# Reading a minibinder interface on a DUF6630 protein

The target is a DUF6630 family protein from Aeromonas, or possibly one domain of it. Its binding site combines a largely hydrophobic patch of helices and strands with an acidic helix and neighboring loops.

Target sequence: MNTNADALQNGIVSTLVELNSDEHWGCLNIDWRDVEEVELQGNALADMHGLKEHFICSEPDEDASVWSMLVLYDLWLQARGYEVVLWDLDADQYTGFICRSDILDKLLNEGRKLGLNLVKLDHVNEQ

Starting minibinder, 80 residues: MTEKEYIEFKAKILKMILPPEVVEFFENKGLFKVNDVKALKEAYKEFYELNPELAPAPPFVSPEGRKEYKKKFRKRKGNQ

Predicted structure:
């Protein structure tokens, strides 16, 4: 199919990740094993978007995963007008960002038309 | 996806995730109209060199802050 589209998508993703720094964290980039990174990176994103509070899971389950913590974070965000968006890249990490709920469907539709693998976080299936 | 479509969509995402003052700085340099990651990184560094008072308070995203945060999280999980 269109291998140039895959290369261009990877260029977008790498640009977003490469701009993460001590001064700015605008992109989730969480290894599937790093459960504690959800709060850390999620709150850096919340700060950058001007949310006035932080997501804290006071009693994480013994078997909590990155996915299960992202579901909790996404629910916390949705109460505040934001949602998690992920790049579905068949990788061992969760890469994405947060975006206002009122523009999300338009953004996903634009991405789909360009052949990009942007998806909402799936709260039922870990895929 | 055409090169133009790629540049435009990348710019849209960047404008959503960067602070507004950085977006303005990038716009004034024409950086959203070209595909030049090196120029973006250089401008990002330049912005905070010129405006150090605007840098966020980074301890929890620094390597040291991350280690301390992870220790506290594991303590809450009861895996210590």
């Amino acid at each position: 199919m269109n291998t140039n589209a895959d290369a261009l998508q990877n260029g977008i993703v790498s640009t977003l990740v490469e701009l993460n720094s001590d001064e700015h964290w605008g992109c989730l980039n969480i290894d599937w094993r790093d459960v504690e990174e959800v709060e850390l990176q999620g709150n850096a994103l919340a700060d950058m978007h001007g949310l006035k509070e932080h997501f804290i899971c006071s009693e994480p389950d013994e078997d909590a995963s990155v996915w299960s913590m992202l579901v909790l974070y996404d629910l916390w965000l949705q109460a505040r007008g934001y949602e998690v968006v992920l790049w579905d890249l068949d990788a061992d990490q969760y890469t994405g960002f947060i975006c206002r709920s009122d523009i999300l469907d338009k953004l996903l539709n634009e991405g789909r038309k360009l052949g990009l693998n942007l998806v909402k976080l799936d709260h039922v299936n870990e895929q | 996806m055409t090169e133009k479509e790629y540049i435009e969509f990348k710019a849209k995402i960047l404008k959503m995730i960067l602070p507004p003052e950085v977006v303005e700085f990038f716009e004034n340099k024409g950086l959203f109209k070209v595909n030049d990651v090196k120029a973006l990184k250089e401008a990002y560094k330049e912005f905070y060199e010129l405006n150090p008072e605007l840098a966020p308070a980074p301890p929890f995203v620094s390597p040291e802050g991350r280690k301390e945060y992870k220790k506290k999280f594991r303590k809450r999980k009861g895996n210590q």

All structures and shifts in binding described here are computed, not measured. Changes are always to the binder, and each design is compared with the parent sequence, the best so far, which only an improvement replaces.

## Helix contacts and the central loop

Problem: Ile17 in helix 1 touches target Leu16, Gly26 and Phe97, while Lys70 in helix 4 pairs with target Glu37. What do p.Ile17Asn and p.Lys70Asn do together?

Solution: The pair is predicted to be tolerated. Asn17 still meets target Gly26 and Phe97, while Asn70 loses the salt bridge, which seems dispensable here.

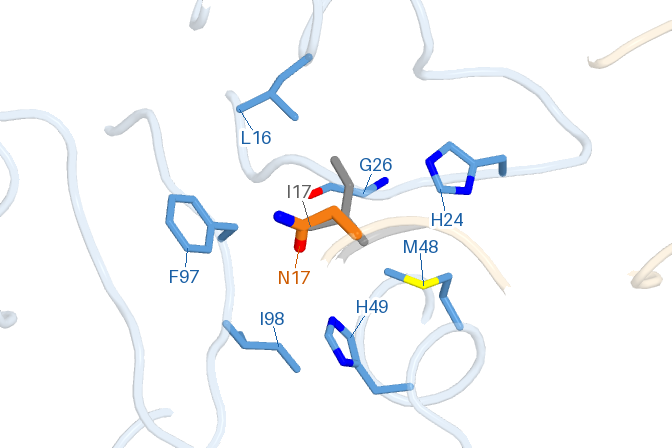
p.Ile17Asn near target Leu16, Gly26 and Phe97, with the old side chain gray, the new orange and target residues blue. The close-ups each come from a single predicted structure, whose polar contacts are dashed; a bond that most other predictions lack is treated as absent in the text.

Problem: Phe73 in helix 4 lies against target Val35, Glu36, Glu39, Pro60 and Met69. How does p.Phe73Arg fare?

Solution: Predicted binding stays level. Arg73 forms a salt bridge with target Glu39, perhaps offsetting the lost ring contacts.

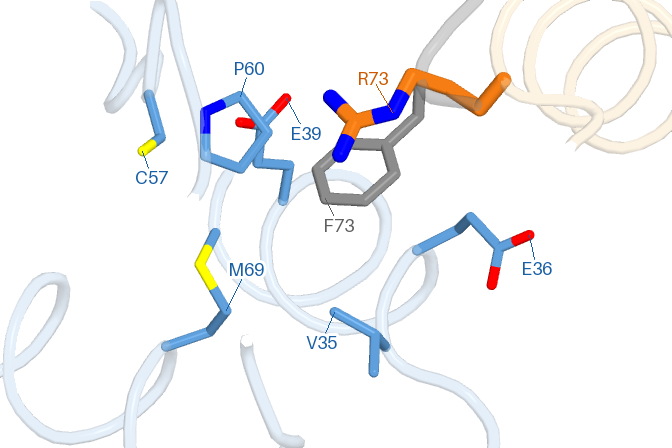
p.Phe73Arg beside target Glu36 and Glu39.

Problem: Val37 in helix 3 touches target Thr15, and loop residue Ser62 grazes target Asp22. What about p.Val37Ser with p.Ser62Asn?

Solution: This design is expected to bind comparably. Ser37 trades packing for a hydrogen bond to target Thr15, plausibly an even exchange, and Asn62 stays peripheral.

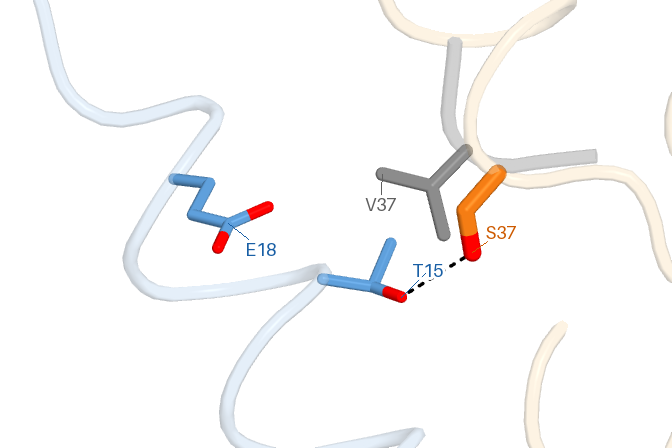
p.Val37Ser near target Thr15 and Glu18.

Problem: Ala57, in the central loop before helix 4, has no lasting target contact. Does p.Ala57Asp matter?

Solution: The change is predicted to be advantageous and joins the parent sequence. Binder Pro59 now meets target Glu23, but Asp57 itself finds no steady partner, so the contacts leave the gain unexplained.

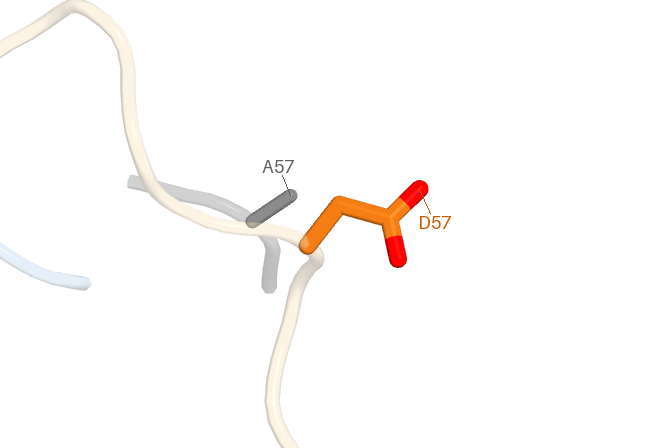
p.Ala57Asp, with no target residue close enough to draw.

## Across the hydrophobic and acidic patches

Problem: Binder Leu40 in helix 3 skims target Thr15 and Leu19. Arg66 in helix 4 touches target Trp25 and Leu40 and pairs with target Glu37. What follows from p.Leu40His and p.Arg66Phe?

Solution: A much weaker binder is expected. His40 meets target Thr15, and Phe66 rests on target Glu37 and Leu40. Replacing a salt bridge with a nonpolar ring may be costly, though neither change is tested alone.

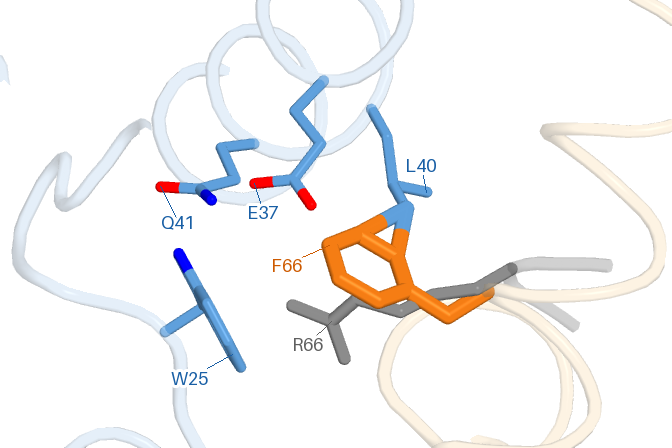
p.Arg66Phe among target Trp25, Glu37 and Leu40.

Problem: Binder Val37 now touches target Thr15 and Glu18. What does the larger side chain of p.Val37Leu do?

Solution: It is predicted to be tolerated. Leu37 keeps both partners, suggesting a position relaxed about size.

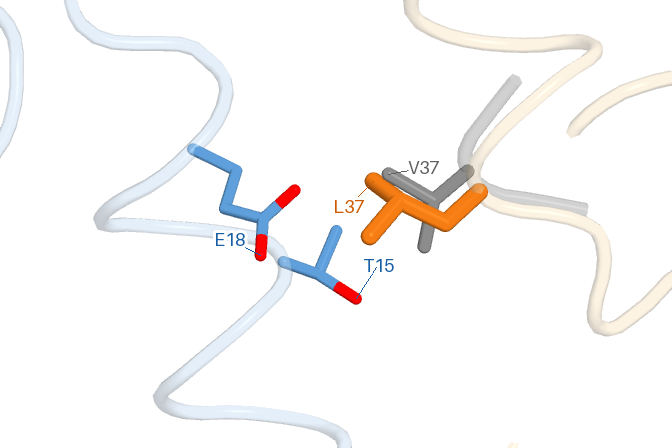
p.Val37Leu beside target Thr15 and Glu18.

Problem: In helix 1, Glu3 has no stable partner and Ile17 rests on target Phe97. How do p.Glu3Ile and p.Ile17His fare?

Solution: Together they are predicted to be damaging. Ile3 only brushes target Leu8, while His17 touches target Gly26 and Phe97 and hydrogen-bonds to target His49. Packing lost at binder Met16, Pro59 and Phe60 may outweigh that bond.

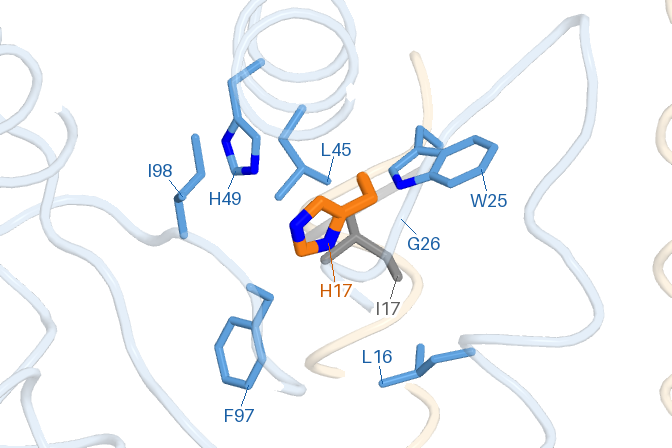
p.Ile17His among target Gly26, His49 and Phe97.

Problem: Phe9 in helix 1 contacts target Leu107, Glu110, Gly111, Leu114, Leu116 and Leu118. Binder Phe73 covers the patch around target Glu39. What happens with p.Phe9Lys plus p.Phe73Arg?

Solution: This is expected to be a much stronger binder, and both changes enter the parent sequence. Lys9 lies against target Leu8 and Leu114, and Arg73 pairs with target Glu39. Arg73 alone was neutral on an earlier parent, hinting at position 9 or a combined effect, perhaps through a reseating of helix 1.

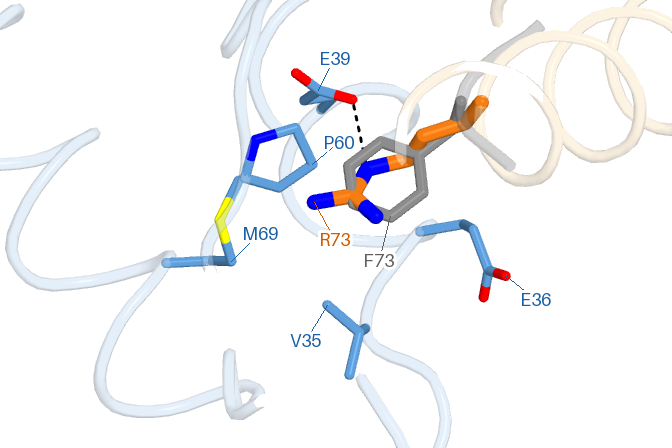
p.Phe73Arg near target Glu36, Glu39 and Pro60.

## Chain ends and polar contacts

Problem: The binder's terminal Met1 touches target Asn4. Lys10 in helix 1 contacts target Ile12 and hydrogen-bonds to target Thr15. Do p.Met1Leu and p.Lys10His shift anything?

Solution: Little difference in binding is predicted. Both replacements preserve those contacts, which may explain the tie, although His10 adds a hydrogen bond to the backbone of target Gly11.

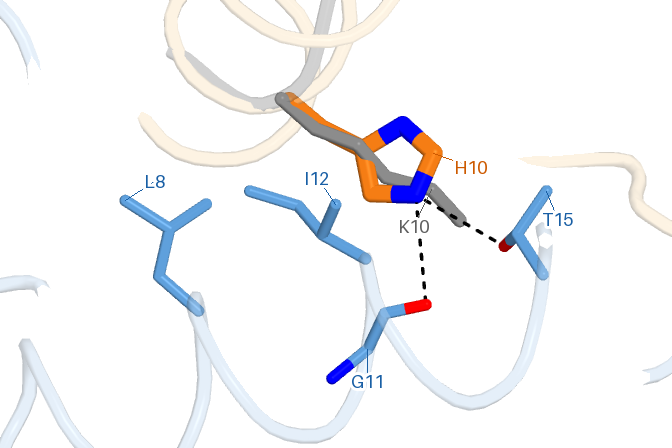
p.Lys10His near target Gly11, Ile12 and Thr15.

Problem: Binder Asp57 now hydrogen-bonds through its backbone to target Asp47, placing two negative charges close together. What does p.Asp57Tyr do?

Solution: The swap is predicted to be tolerated. Tyr57 keeps the backbone bond, and removing the charge brings no net benefit, so any repulsion seems mild.

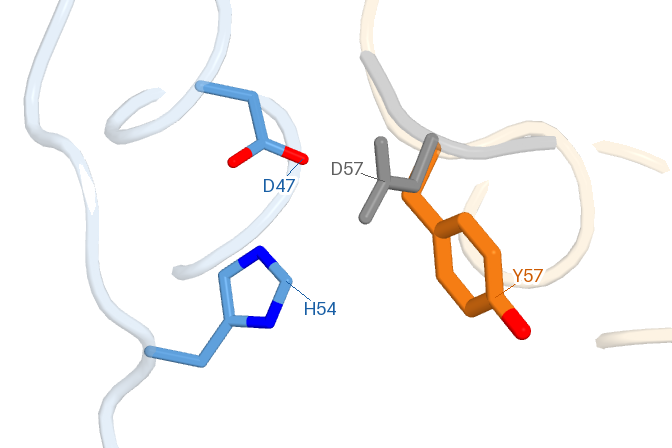
p.Asp57Tyr beside target Asp47 and His54.

Problem: Binder Asp57 neighbors target Asp47, and binder Arg73 pairs with target Glu39. What about p.Asp57Asn with p.Arg73Lys?

Solution: An equivalent binder is expected. Asn57 hydrogen-bonds to target Asp47 and His54, and Lys73 keeps the salt bridge. Binder Arg76 loses its own bridge, possibly canceling any gain.

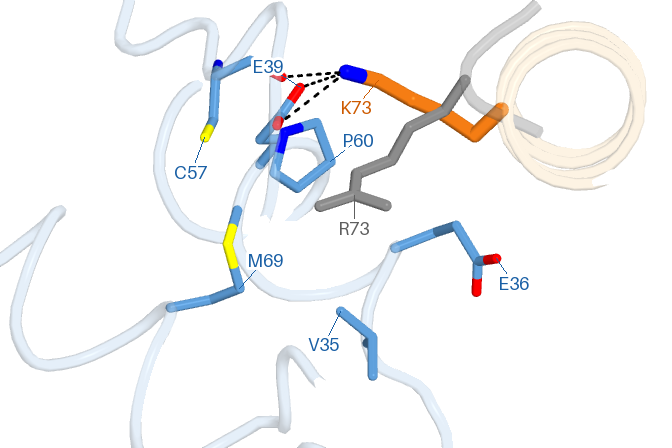
p.Arg73Lys near target Glu36, Glu39 and Cys57.

Problem: Gln80, at the binder's tail, hydrogen-bonds to target Glu59. How does p.Gln80Arg fare?

Solution: Predicted binding holds steady. Arg80 instead bonds to the backbone of target Pro60 and touches target Glu62, apparently an even trade.

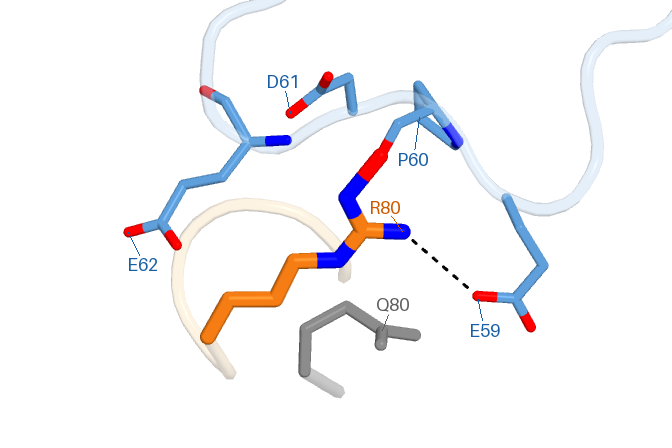
p.Gln80Arg near target Glu59, Pro60 and Glu62, with the old binder overlaid on the new pose.

Problem: Binder Lys10 engages target Ile12 and Thr15, while Pro63 in helix 4 touches target Asp22. What comes of p.Lys10Asn and p.Pro63Thr?

Solution: They are predicted to be tolerated. Both new residues make only glancing contact, suggesting that neither original interaction is essential.

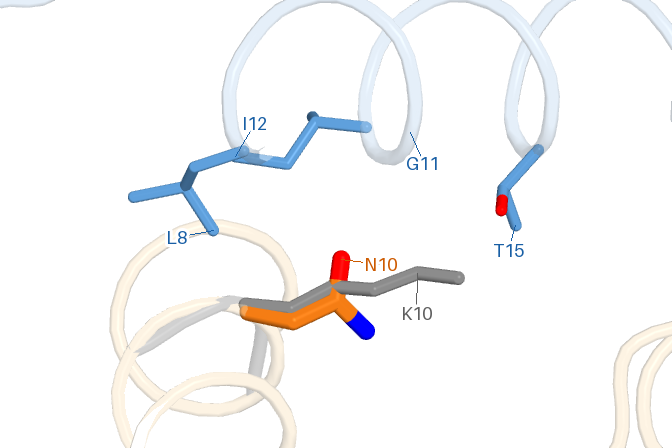
p.Lys10Asn near target Ile12 and Thr15.

## Around target His24 and Met48

Problem: Tyr48 in helix 3 touches target His24 and Met48. Pro56 in the central loop nestles against both, plus target Glu23 and Ala44. What do p.Tyr48Ile and p.Pro56Arg do?

Solution: The design is expected to be a weaker binder. Ile48 retains its partners, but Arg56 merely grazes target Asp47. Lost proline packing is the likelier cause, though the changes come together.

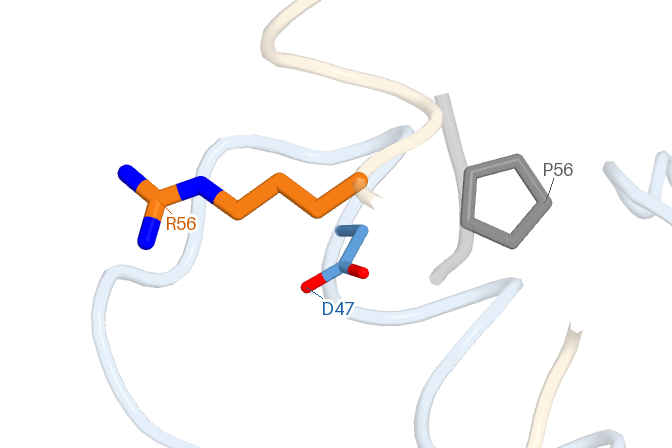
p.Pro56Arg near target Asp47, with the old binder overlaid on the new pose.

Problem: Tyr44 in helix 3 contacts target Leu19, His24, Trp25 and Met48, and hydrogen-bonds to that tryptophan's backbone. What is the effect of p.Tyr44Ile?

Solution: It is predicted to be tolerated. Ile44 keeps only target Leu19 and His24, so a smaller hydrophobic contact may suffice.

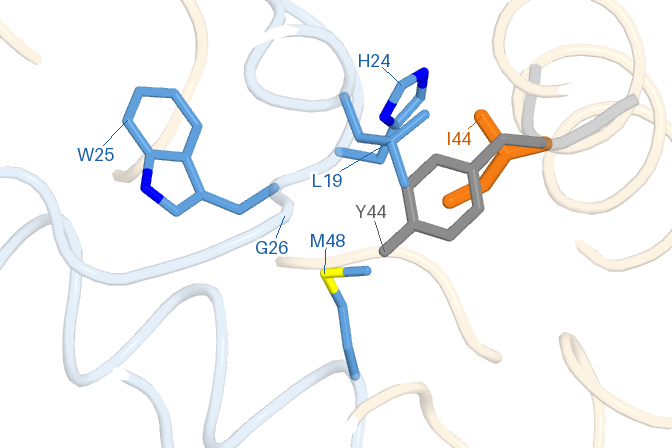
p.Tyr44Ile among target Leu19, His24 and Trp25.

## The helices and the loop between them

Problem: Binder Lys9 rests on target Leu8 and Leu114, and binder Val37 on target Glu18. How do p.Lys9Tyr and p.Val37Ile compare?

Solution: Similar binding is expected. Tyr9 touches the same leucines, while Ile37 only skims the target. Position 9 therefore seems not to need a positive charge.

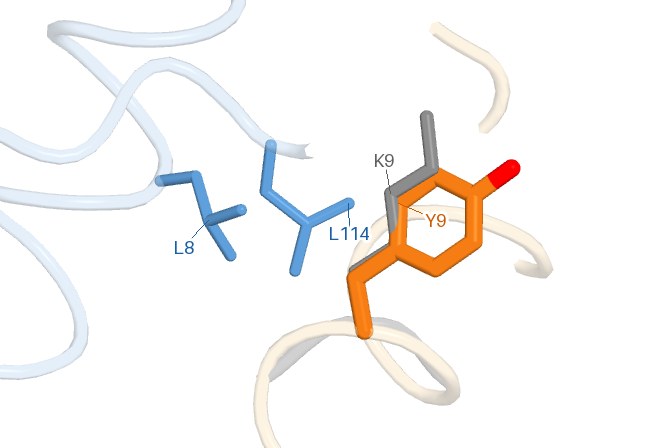
p.Lys9Tyr beside target Leu8 and Leu114.

Problem: Leu54 in the central loop brushes target Asp47 and Met48, and binder Arg73 pairs with target Glu39. What follows from p.Leu54Trp and p.Arg73Tyr?

Solution: The combination is predicted to be damaging. Trp54 reaches target Met48, His49 and Gly50, while Tyr73 touches target Glu36, Glu39 and Pro60 without a salt bridge. That loss may matter, but phenylalanine earlier matched arginine here, so tryptophan's bulk could also be responsible.

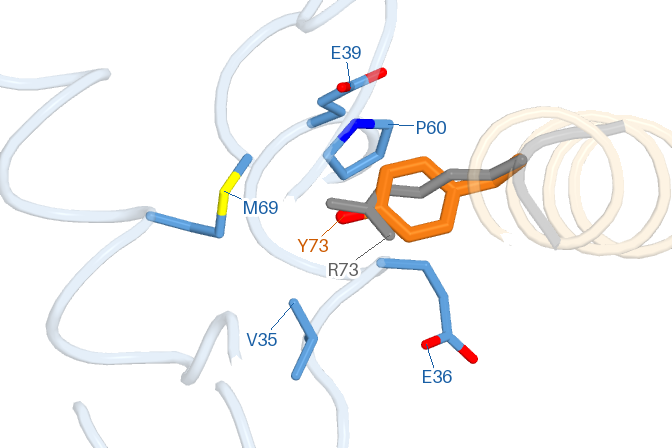
p.Arg73Tyr near target Glu36, Glu39 and Pro60.

Problem: Binder Pro56 sits among target Glu23, His24, Ala44 and Met48. What does p.Pro56Tyr do alone?

Solution: A weaker binder is expected. Tyr56 leaves those partners for target Lys52, Glu53 and His54. The original niche probably suits proline's compact ring, which also constrains the loop.

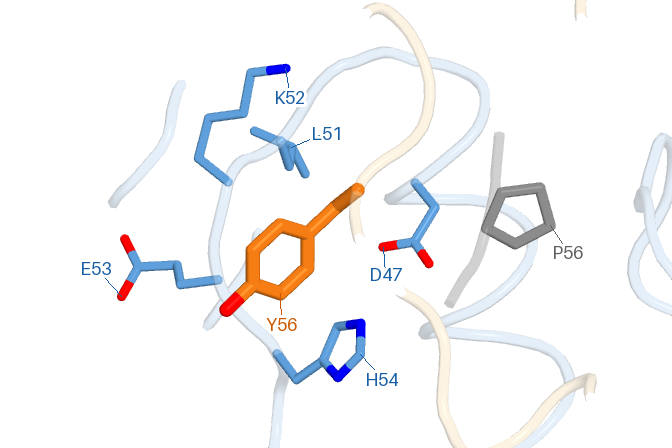
p.Pro56Tyr near target Lys52, Glu53 and His54, with the old binder overlaid on the new pose.

## The whole interface

The best design carries p.Phe9Lys, p.Ala57Asp and p.Phe73Arg. It is expected to be a much stronger binder than the start, and its interface is modelled with confidence.

Final sequence: MTEKEYIEKKAKILKMILPPEVVEFFENKGLFKVNDVKALKEAYKEFYELNPELAPDPPFVSPEGRKEYKKKRRKRKGNQ

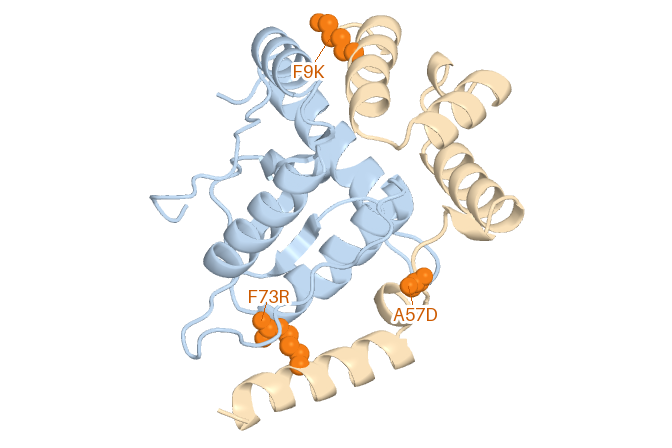
The final complex, with the target pale blue, the binder pale orange and side chains that differ from the start as orange spheres.

The predictions favor a binder that meets each patch on its own terms. In helix 1, hydrophobic Ile13, Leu14, Met16 and Ile17 cover the target's nonpolar surface. In helix 4, positive Arg66 faces target Glu37, and arginine or lysine at 73 faces target Glu39. Between them, compact Pro56 fits against target His24 and Met48.

Alongside Arg73, lysine or tyrosine appears preferable to phenylalanine at binder position 9. At 57, aspartate is favored over alanine, with tyrosine and asparagine also accepted. Binder positions 10, 37, 44 and 80 allow some variety.

The predictions argue most directly against a large replacement for Pro56. They also disfavor three binder pairings whose members remain untested alone: His40 with Phe66, Ile3 with His17, and Trp54 with Tyr73.